# Side-chain swaps in a minibinder against a Nitrosomonas regulatory protein

The binder covered a mostly helical surface of the putative phosphoenolpyruvate synthase regulatory protein from Nitrosomonas eutropha, where nonpolar side chains lay beside loops bearing charged residues and tyrosines. It was a 94-residue minibinder that made most of its contacts through its second and third helices. All structures here were modelled, so every effect on binding is a prediction rather than a measurement.

Target: MLQRSVFFLSDRTGITAETLGHSLLTQFDGIEWKKHYASFLDSAAKVQEIIDRINTIAKQEGQPSLVFSTLLDPVILASVRQADCYLIDFFESCLGVLETALQQSPVRIPGRSHILGQDASYFRRIAAIQYALNSDDGSNSKILADADVILVGVSRSGKTPVCVYLALQYGVLAANYPFTPEDMGVVRLPSLLQPLREKLFGLTLSTSRLQAVRVERYPGSHYASFVECQRELQWQNELYQQFNIPFIDTTGVSIEEISASIINRMRLERRLYGT

Starting binder: SDEDFFRRAVDDDRFSDEELERILYFLILELSDKRDERRILESELERAEDSGDDEEAEKIRKEIEKLIIMIRKIYRFAQYVIDVMKEQYRRRNR

Predicted complex (target, then binder):
């Protein structure tokens, strides 16, 4: 049994780096890992301190340690890369996506039977997720007409999780159309959506909830200001009322409940059964 | 390379259909998050250009360039996972 040191570096709590790194390390037998953690690496002094530890342990063990990192700052990463280690940068190597898929997606997606029927149902779900991937940003207007449902709403209103859930659980061709600031000058349907208005389903939420979600990722930005969140929600809610777009307030409602409501109110169960 | 490492993990059939679905779920969420960030930065870039703040505009352009690269990598990986799922399905049904 080999013994080897591994470091988990993060500018936050370190849970993400540890979780993903551990999942990868379990793919290799015969190694007993000595784990070292460094979180909240937001200053040069803290970064230098961890670099010194990495170098000291490499010298003591006679070999470089592994270092798993979710750090975003390229200057910090460049400094860590100079330490006596093998740096695994999740954001540069796409491994950060794997970490969240392995540890967080199972918590959010309910355990279910893999198919609503036969193997043809599984193939339909694959096609639906392919559709969701290709239609996510609204820039692919040619395929919007193929949607079973088009979710509309402001950025961070929860459209994407619902679209993907509809695709994976129900094989529904769900498109995501995020309203843009350019759309919000006048209360009118964006021109791309006008011929598709029967397919639209709106998401909304409280101003304070939208602000809370936006502040978490973009603190101090105009995008996350209460005034901007209020302005966008007022515009979108007026749009839903004027054009009779069905909608749901997602505040405090699970993705499962939101999706079930969409299936029912848009009568998508009949499409799933080919009737 | 890092892409090759992840490709080998998926190619080695270490992930069930359910795990591949979970990976796709999360990849599409990450992709959407980065696309939202890009749209936000593009709006901020327009404001910086309109106010004549050339230093801020150039800073924002560099951030957008990094996002475009990251978006492309995530999309390619998501598409690769879908292709693996299709091939595994075909093998089971032949």
């Amino acid at each position: 049994m080999l013994q080897r040191s591994v470091f988990f570096l993060s500018d936050r709590t370190g849970i993400t780096a540890e979780t993903l790194g551990h999942s990868l390390l379990t793919q290799f037998d015969g190694i007993e890992w000595k784990k070292h953690y460094a979180s909240f690496l937001d200053s040069a002094a803290k970064v230098q301190e961890i670099i010194d530890r990495i170098n000291t342990i490499a010298k003591q063990e006679g070999q470089p340690s592994l270092v798993f990192s979710t750090l975003l700052d390229p200057v910090i990463l460049a400094s860590v890369r100079q330490a006596d280690c093998y740096l695994i940068d999740f954001f540069e190597s796409c491994l950060g996506v794997l970490e969240t898929a392995l540890q967080q997606s199972p918590v959010r997606i309910p355990g279910r039977s893999h198919i609503l029927g036969q193997d043809a149902s599984y193939f339909r779900r694959i096609a639906a997720i392919q559709y969701a991937l290709n239609s996510d940003d609204g820039s692919n207007s040619k395929i919007l007409a193929d949607a079973d449902v088009i979710l509309v709403g402001v950025s961070r209103s929860g459209k994407t999780p619902v679209c993907v859930y509809l695709a994976l659980q129900y094989g529904v061709l769900a498109a995501n159309y995020p309203f843009t600031p350019e759309d919000m000058g006048v209360v009118r349907l964006p021109s791309l959506l006008q011929p598709l208005r029967e397919k639209l389903f709106g998401l909304t939420l409280s101003t304070s909830r939208l602000q809370a979600v936006r502040v978490e990722r973009y603190p101090g930005s105009h995008y996350a200001s209460f005034v901007e969140c209020q302005r966008e929600l007022q515009w979108q809610n007026e749009l839903y009322q004027q054009f009779n777009i069905p909608f749901i307030d997602t505040t405090g409602v699970s993705i499962e409940e939101i999706s079930a409501s969409i299936i029912n109110r848009m009568r998508l169960e009949r499409r799933l059964y080919g009737t | 390379s890092d892409e090759d490492f992840f490709r080998r993990a998926v190619d080695d059939d270490r992930f069930s259909d359910e795990e591949l679905e979970r990976i796709l779920y999360f990849l599409i969420l990450e992709l959407s998050d980065k696309r939202d960030e890009r749209r936000i930065l593009e709006s901020e870039l327009e404001r910086a250009e309109d106010s004549g703040d050339d230093e801020e505009a150039e800073k924002i352009r560099k951030e957008i360039e990094k996002l475009i690269i990251m978006i492309r990598k995530i999309y390619r990986f998501a598409q690769y996972v879908i292709d693996v799922m299709k091939e595994q399905y075909r093998r089971r049904n032949r």

Round 1. Swapping arginine 35 to aspartate, arginine 39 to histidine and tyrosine 75 to aspartate greatly decreased the binder's predicted affinity. Arg35 had formed a salt bridge with target Asp136, whereas Asp35 faced it with a like charge. His39 lost target Pro178, and Asp75 gave up a hydrogen bond to target Asn134 and most contact with Leu133. Repulsion and lost packing may both have contributed, and the start remained the running best.

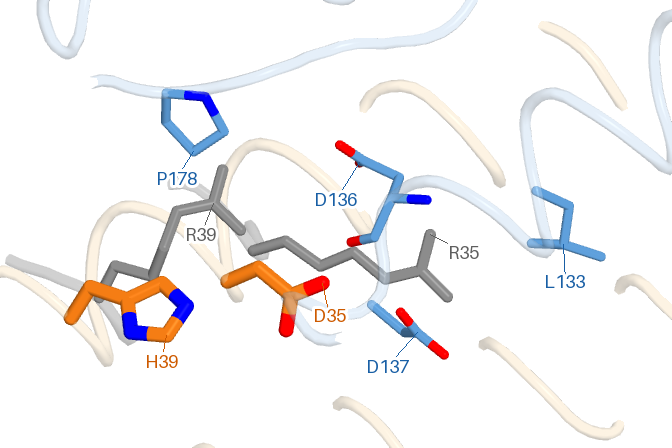
Arginine 35 to aspartate and arginine 39 to histidine, with old side chains gray, new ones orange, and target residues including Asp136, Asp137 and Pro178 blue. These views use one predicted model apiece and draw its polar contacts as dashes; some don't hold up in repeat predictions, and the text doesn't count them.

Round 2. For predicted binding, swapping glutamate 37 to aspartate, arginine 39 to glutamate and alanine 78 to serine was about neutral. Asp37 gained salt bridges to target Arg156 and Arg217, Glu39 lost target Pro178, and Ser78 stayed against target Leu133. Salt bridges compete with water, which may explain the lack of benefit. The swaps were dropped.

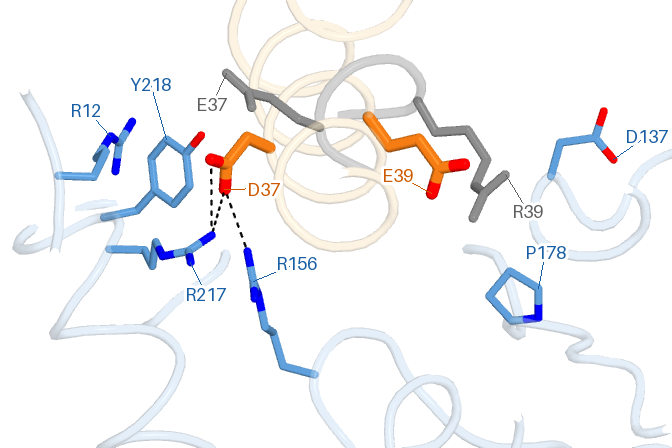
Glutamate 37 to aspartate and arginine 39 to glutamate, with target Arg156, Pro178, Arg217 and Tyr218.

Round 3. Where aspartate 17 went to glutamate, glutamate 30 to alanine and tyrosine 89 to phenylalanine, modelled affinity was preserved. Glu17 and Phe89 lost hydrogen bonds to target Tyr122 and the Asp119 backbone, respectively, but kept their packing, while position 30 had no steady partner. Those bonds seemed dispensable, and the running best stood.

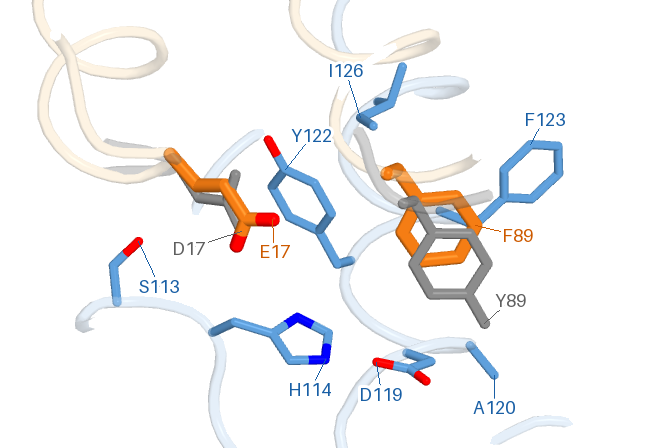
Tyrosine 89 to phenylalanine and aspartate 17 to glutamate, with target Asp119, Tyr122 and Phe123.

Round 4. The predicted outcome for tyrosine 25 to phenylalanine and lysine 34 to glutamine, compared with the running best, was a wash. Phe25 still lay against target Val164 and Leu168, suggesting that the hydroxyl added little. Gln34 replaced a positive charge near target Arg217 and hydrogen-bonded to target Arg12, to no evident advantage. Neither swap was kept.

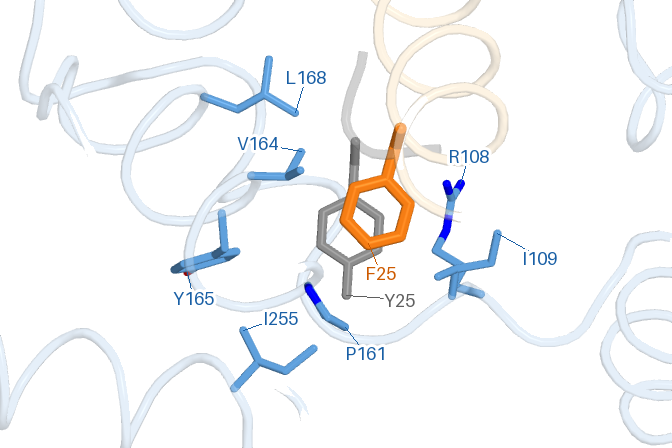
Tyrosine 25 to phenylalanine, with target Pro161, Val164 and Leu168.

Round 5. Changing leucine 24 to arginine, arginine 35 to histidine and tyrosine 75 to aspartate sharply decreased expected affinity. The variant could not be placed reliably on the target, so its contacts were unknown. The original residues had met target Ile129, Asp136 and Leu133, respectively. Putting charges at two nonpolar contacts and removing a salt-bridging arginine was plausibly too costly, and the set was discarded.

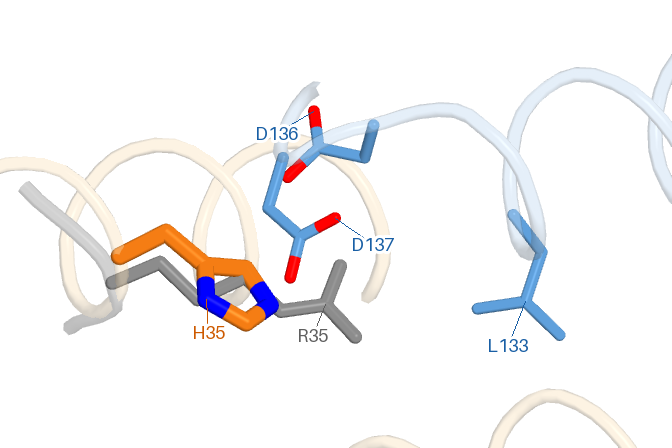
Arginine 35 to histidine, laid onto the earlier design's pose, with target Leu133, Asp136 and Asp137.

Round 6. As far as computed binding went, isoleucine 23 to tryptophan with glutamate 46 to lysine was neutral. Tryptophan reached target Ser23 and hydrogen-bonded to it, while lysine removed a negative charge near target Glu182. The contacts did not explain why these apparent benefits brought no gain, and neither swap was adopted.

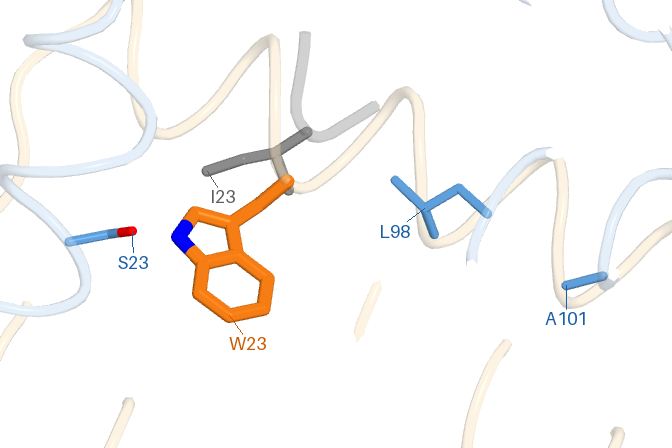
Isoleucine 23 to tryptophan, with target Ser23, Leu98 and Ala101.

Round 7. Where leucine 29 went to methionine and alanine 78 to methionine, predicted affinity fell steeply. Met29 kept target Pro161 but lost Thr160, Met78 still met target Leu133, and the binder shifted. The longer side chains may have fitted poorly in tight spaces, although neither was tested alone. Both were rejected.

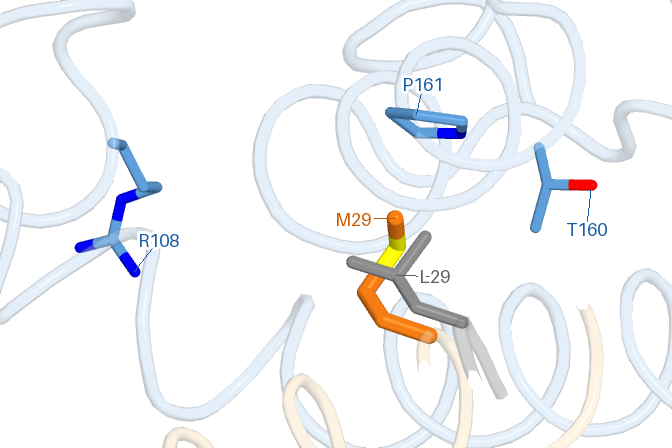
Leucine 29 to methionine, with target Thr160 and Pro161.

Round 8. Against the running best, the computed outcome for leucine 24 to alanine and glutamate 46 to glutamine was a gain. Ala24 only grazed target Ile129, and Gln46 removed the like charge near target Glu182. The binder resettled, bringing its Glu21 against target Tyr122 and its Lys86 into a hydrogen bond with target Gln130. Removing that like charge had brought no gain in round 6, so the smaller residue at 24 may have helped, but it was not isolated. Both swaps entered the running best.

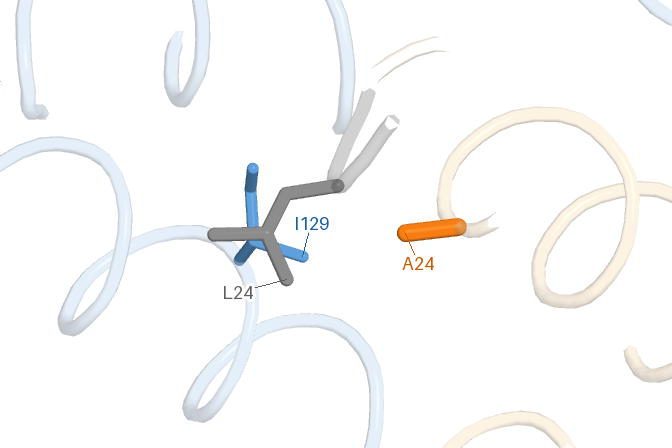
Leucine 24 to alanine, with target Ile129.

Round 9. Swapping aspartate 2 to threonine, glutamate 19 to tyrosine and methionine 85 to phenylalanine decreased modelled affinity. Positions 2 and 19 made no steady target contact. Phe85 kept target Tyr122 and Ile126 and added Ile129, but the binder moved and its Glu21 left target Tyr122. The rigid ring perhaps fitted less well than flexible methionine, though the other swaps could also have mattered. None was retained.

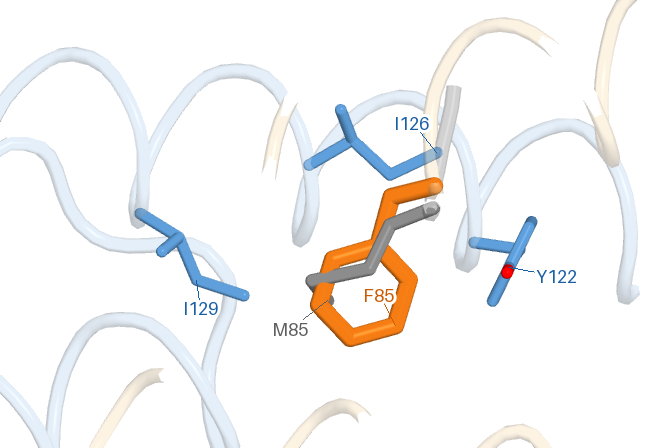
Methionine 85 to phenylalanine, with the old binder laid onto the new pose beside target Tyr122, Ile126 and Ile129.

Round 10. For predicted binding, the combination of leucine 29 to valine, aspartate 36 to glutamate and isoleucine 40 to phenylalanine was beneficial. The longer Glu36 traded a hydrogen bond to target Ser155 for a salt bridge with Arg156. Phe40 offered an aromatic ring to target Tyr218 and Tyr223, where isoleucine had rested. Val29 lost target Thr160 just as methionine had, so that loss alone was unlikely to explain round 7. Any of the three could have helped, and all joined the running best.

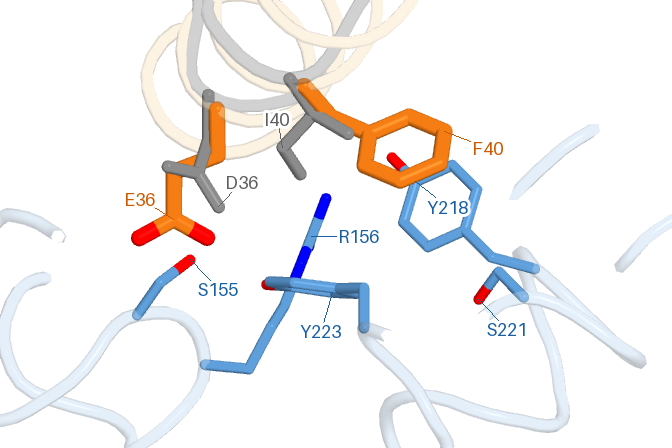
Isoleucine 40 to phenylalanine and aspartate 36 to glutamate, with the old binder laid onto the new pose beside target Ser155, Arg156, Tyr218 and Tyr223.

Round 11. Where aspartate 17 went to alanine, tyrosine 25 to phenylalanine and lysine 86 to proline, expected affinity held roughly steady. Ala17 lost target Tyr122, Phe25 added target Tyr165, and Pro86 exchanged target Ile126 and Gln130 for Phe123. Gains and losses may have balanced, despite proline's tendency to disrupt helices. The running best was unchanged.

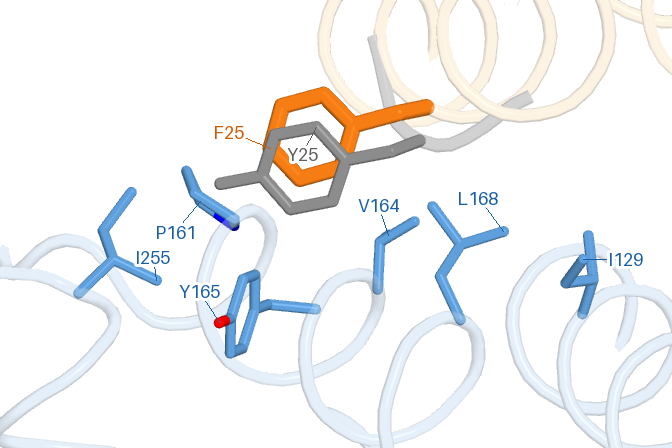
Tyrosine 25 to phenylalanine, with target Pro161, Val164, Tyr165 and Leu168.

Round 12. The modelled outcome for tyrosine 25 to phenylalanine, serine 43 to arginine and arginine 92 to aspartate was about even with the running best. Phe25 added target Leu98 and Tyr165, Arg43 reached target Pro181, and Asp92 gave up only marginal contacts. Touching more residues evidently did not ensure a better fit, and the swaps were left behind.

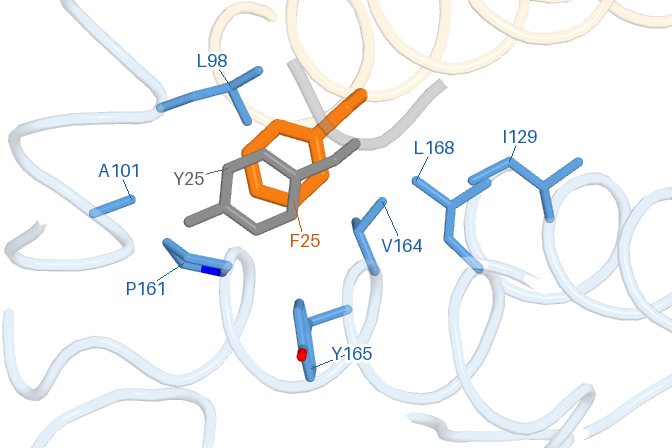
Tyrosine 25 to phenylalanine, with target Leu98, Pro161, Val164, Tyr165 and Leu168.

Round 13. Changing glutamate 21 to glycine, tyrosine 25 to phenylalanine and tyrosine 75 to histidine left predicted affinity essentially unchanged. Gly21 lost the salt bridge to target Arg125, while Phe25 traded target Leu168 for Tyr165 and Ile255. His75 stayed against target Leu133, unlike aspartate in round 1, suggesting that a ring suited this spot. Nothing was carried forward.

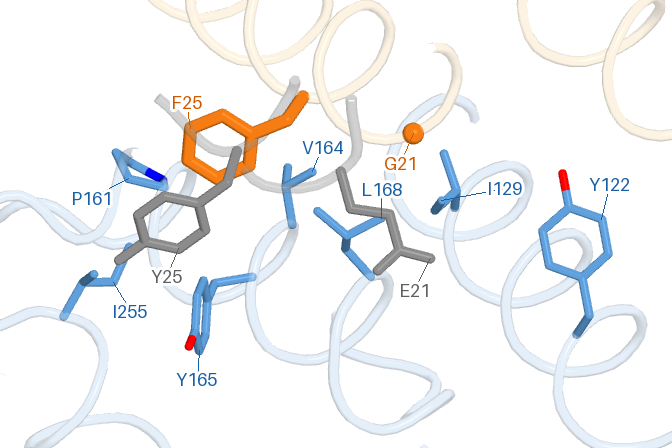
Tyrosine 25 to phenylalanine and glutamate 21 to glycine, with target Tyr122, Tyr165, Leu168 and Ile255.

Round 14. As for computed binding, swapping aspartate 4 to glutamate, glutamate 21 to glycine and tyrosine 75 to histidine was neutral. Position 4 had no steady target partner, and His75 again kept target Leu133. Gly21 removed the bridge to target Arg125, this time with binder Tyr25 in place, strengthening the inference that the bridge was dispensable. The running best stayed.

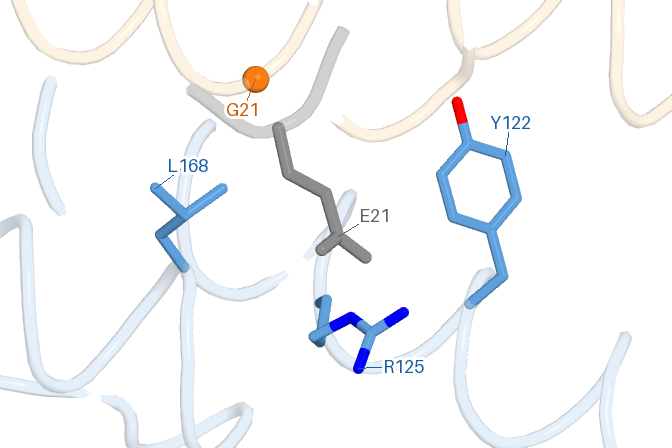
Glutamate 21 to glycine, with target Tyr122, Arg125 and Leu168.

The overall best design came from round 10, with a confidently modelled interface and better predicted binding than the start. It carried leucine 24 to alanine, leucine 29 to valine, aspartate 36 to glutamate, isoleucine 40 to phenylalanine and glutamate 46 to glutamine.

Final binder: SDEDFFRRAVDDDRFSDEELERIAYFLIVELSDKREERRFLESELQRAEDSGDDEEAEKIRKEIEKLIIMIRKIYRFAQYVIDVMKEQYRRRNR

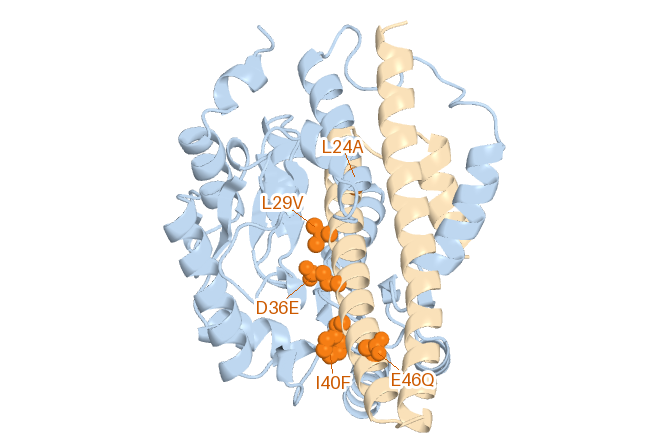
The final complex, with the target pale blue, the binder pale orange and side chains that differ from the start as orange spheres.

The predictions favored a binder with a closely fitted, largely nonpolar centre: small Ala24 and Ala78, aliphatic Ile28 and Val29, and rings at 25 and 75, together covering target Ile129, Leu133, Pro161, Val164 and Leu168. Around it they favored complementary charges, with binder Arg35 facing target Asp136 and acids at binder 33 and 36 facing target Arg156. Binder Phe40 met target Tyr218 and Tyr223, while binder Met85 and a ring at 89 covered the patch around target Tyr122. Because swaps came in groups, these preferences remained inferences. The combinations to avoid were those that removed Arg35 while charging position 75, placed methionine at both 29 and 78, or included phenylalanine at 85.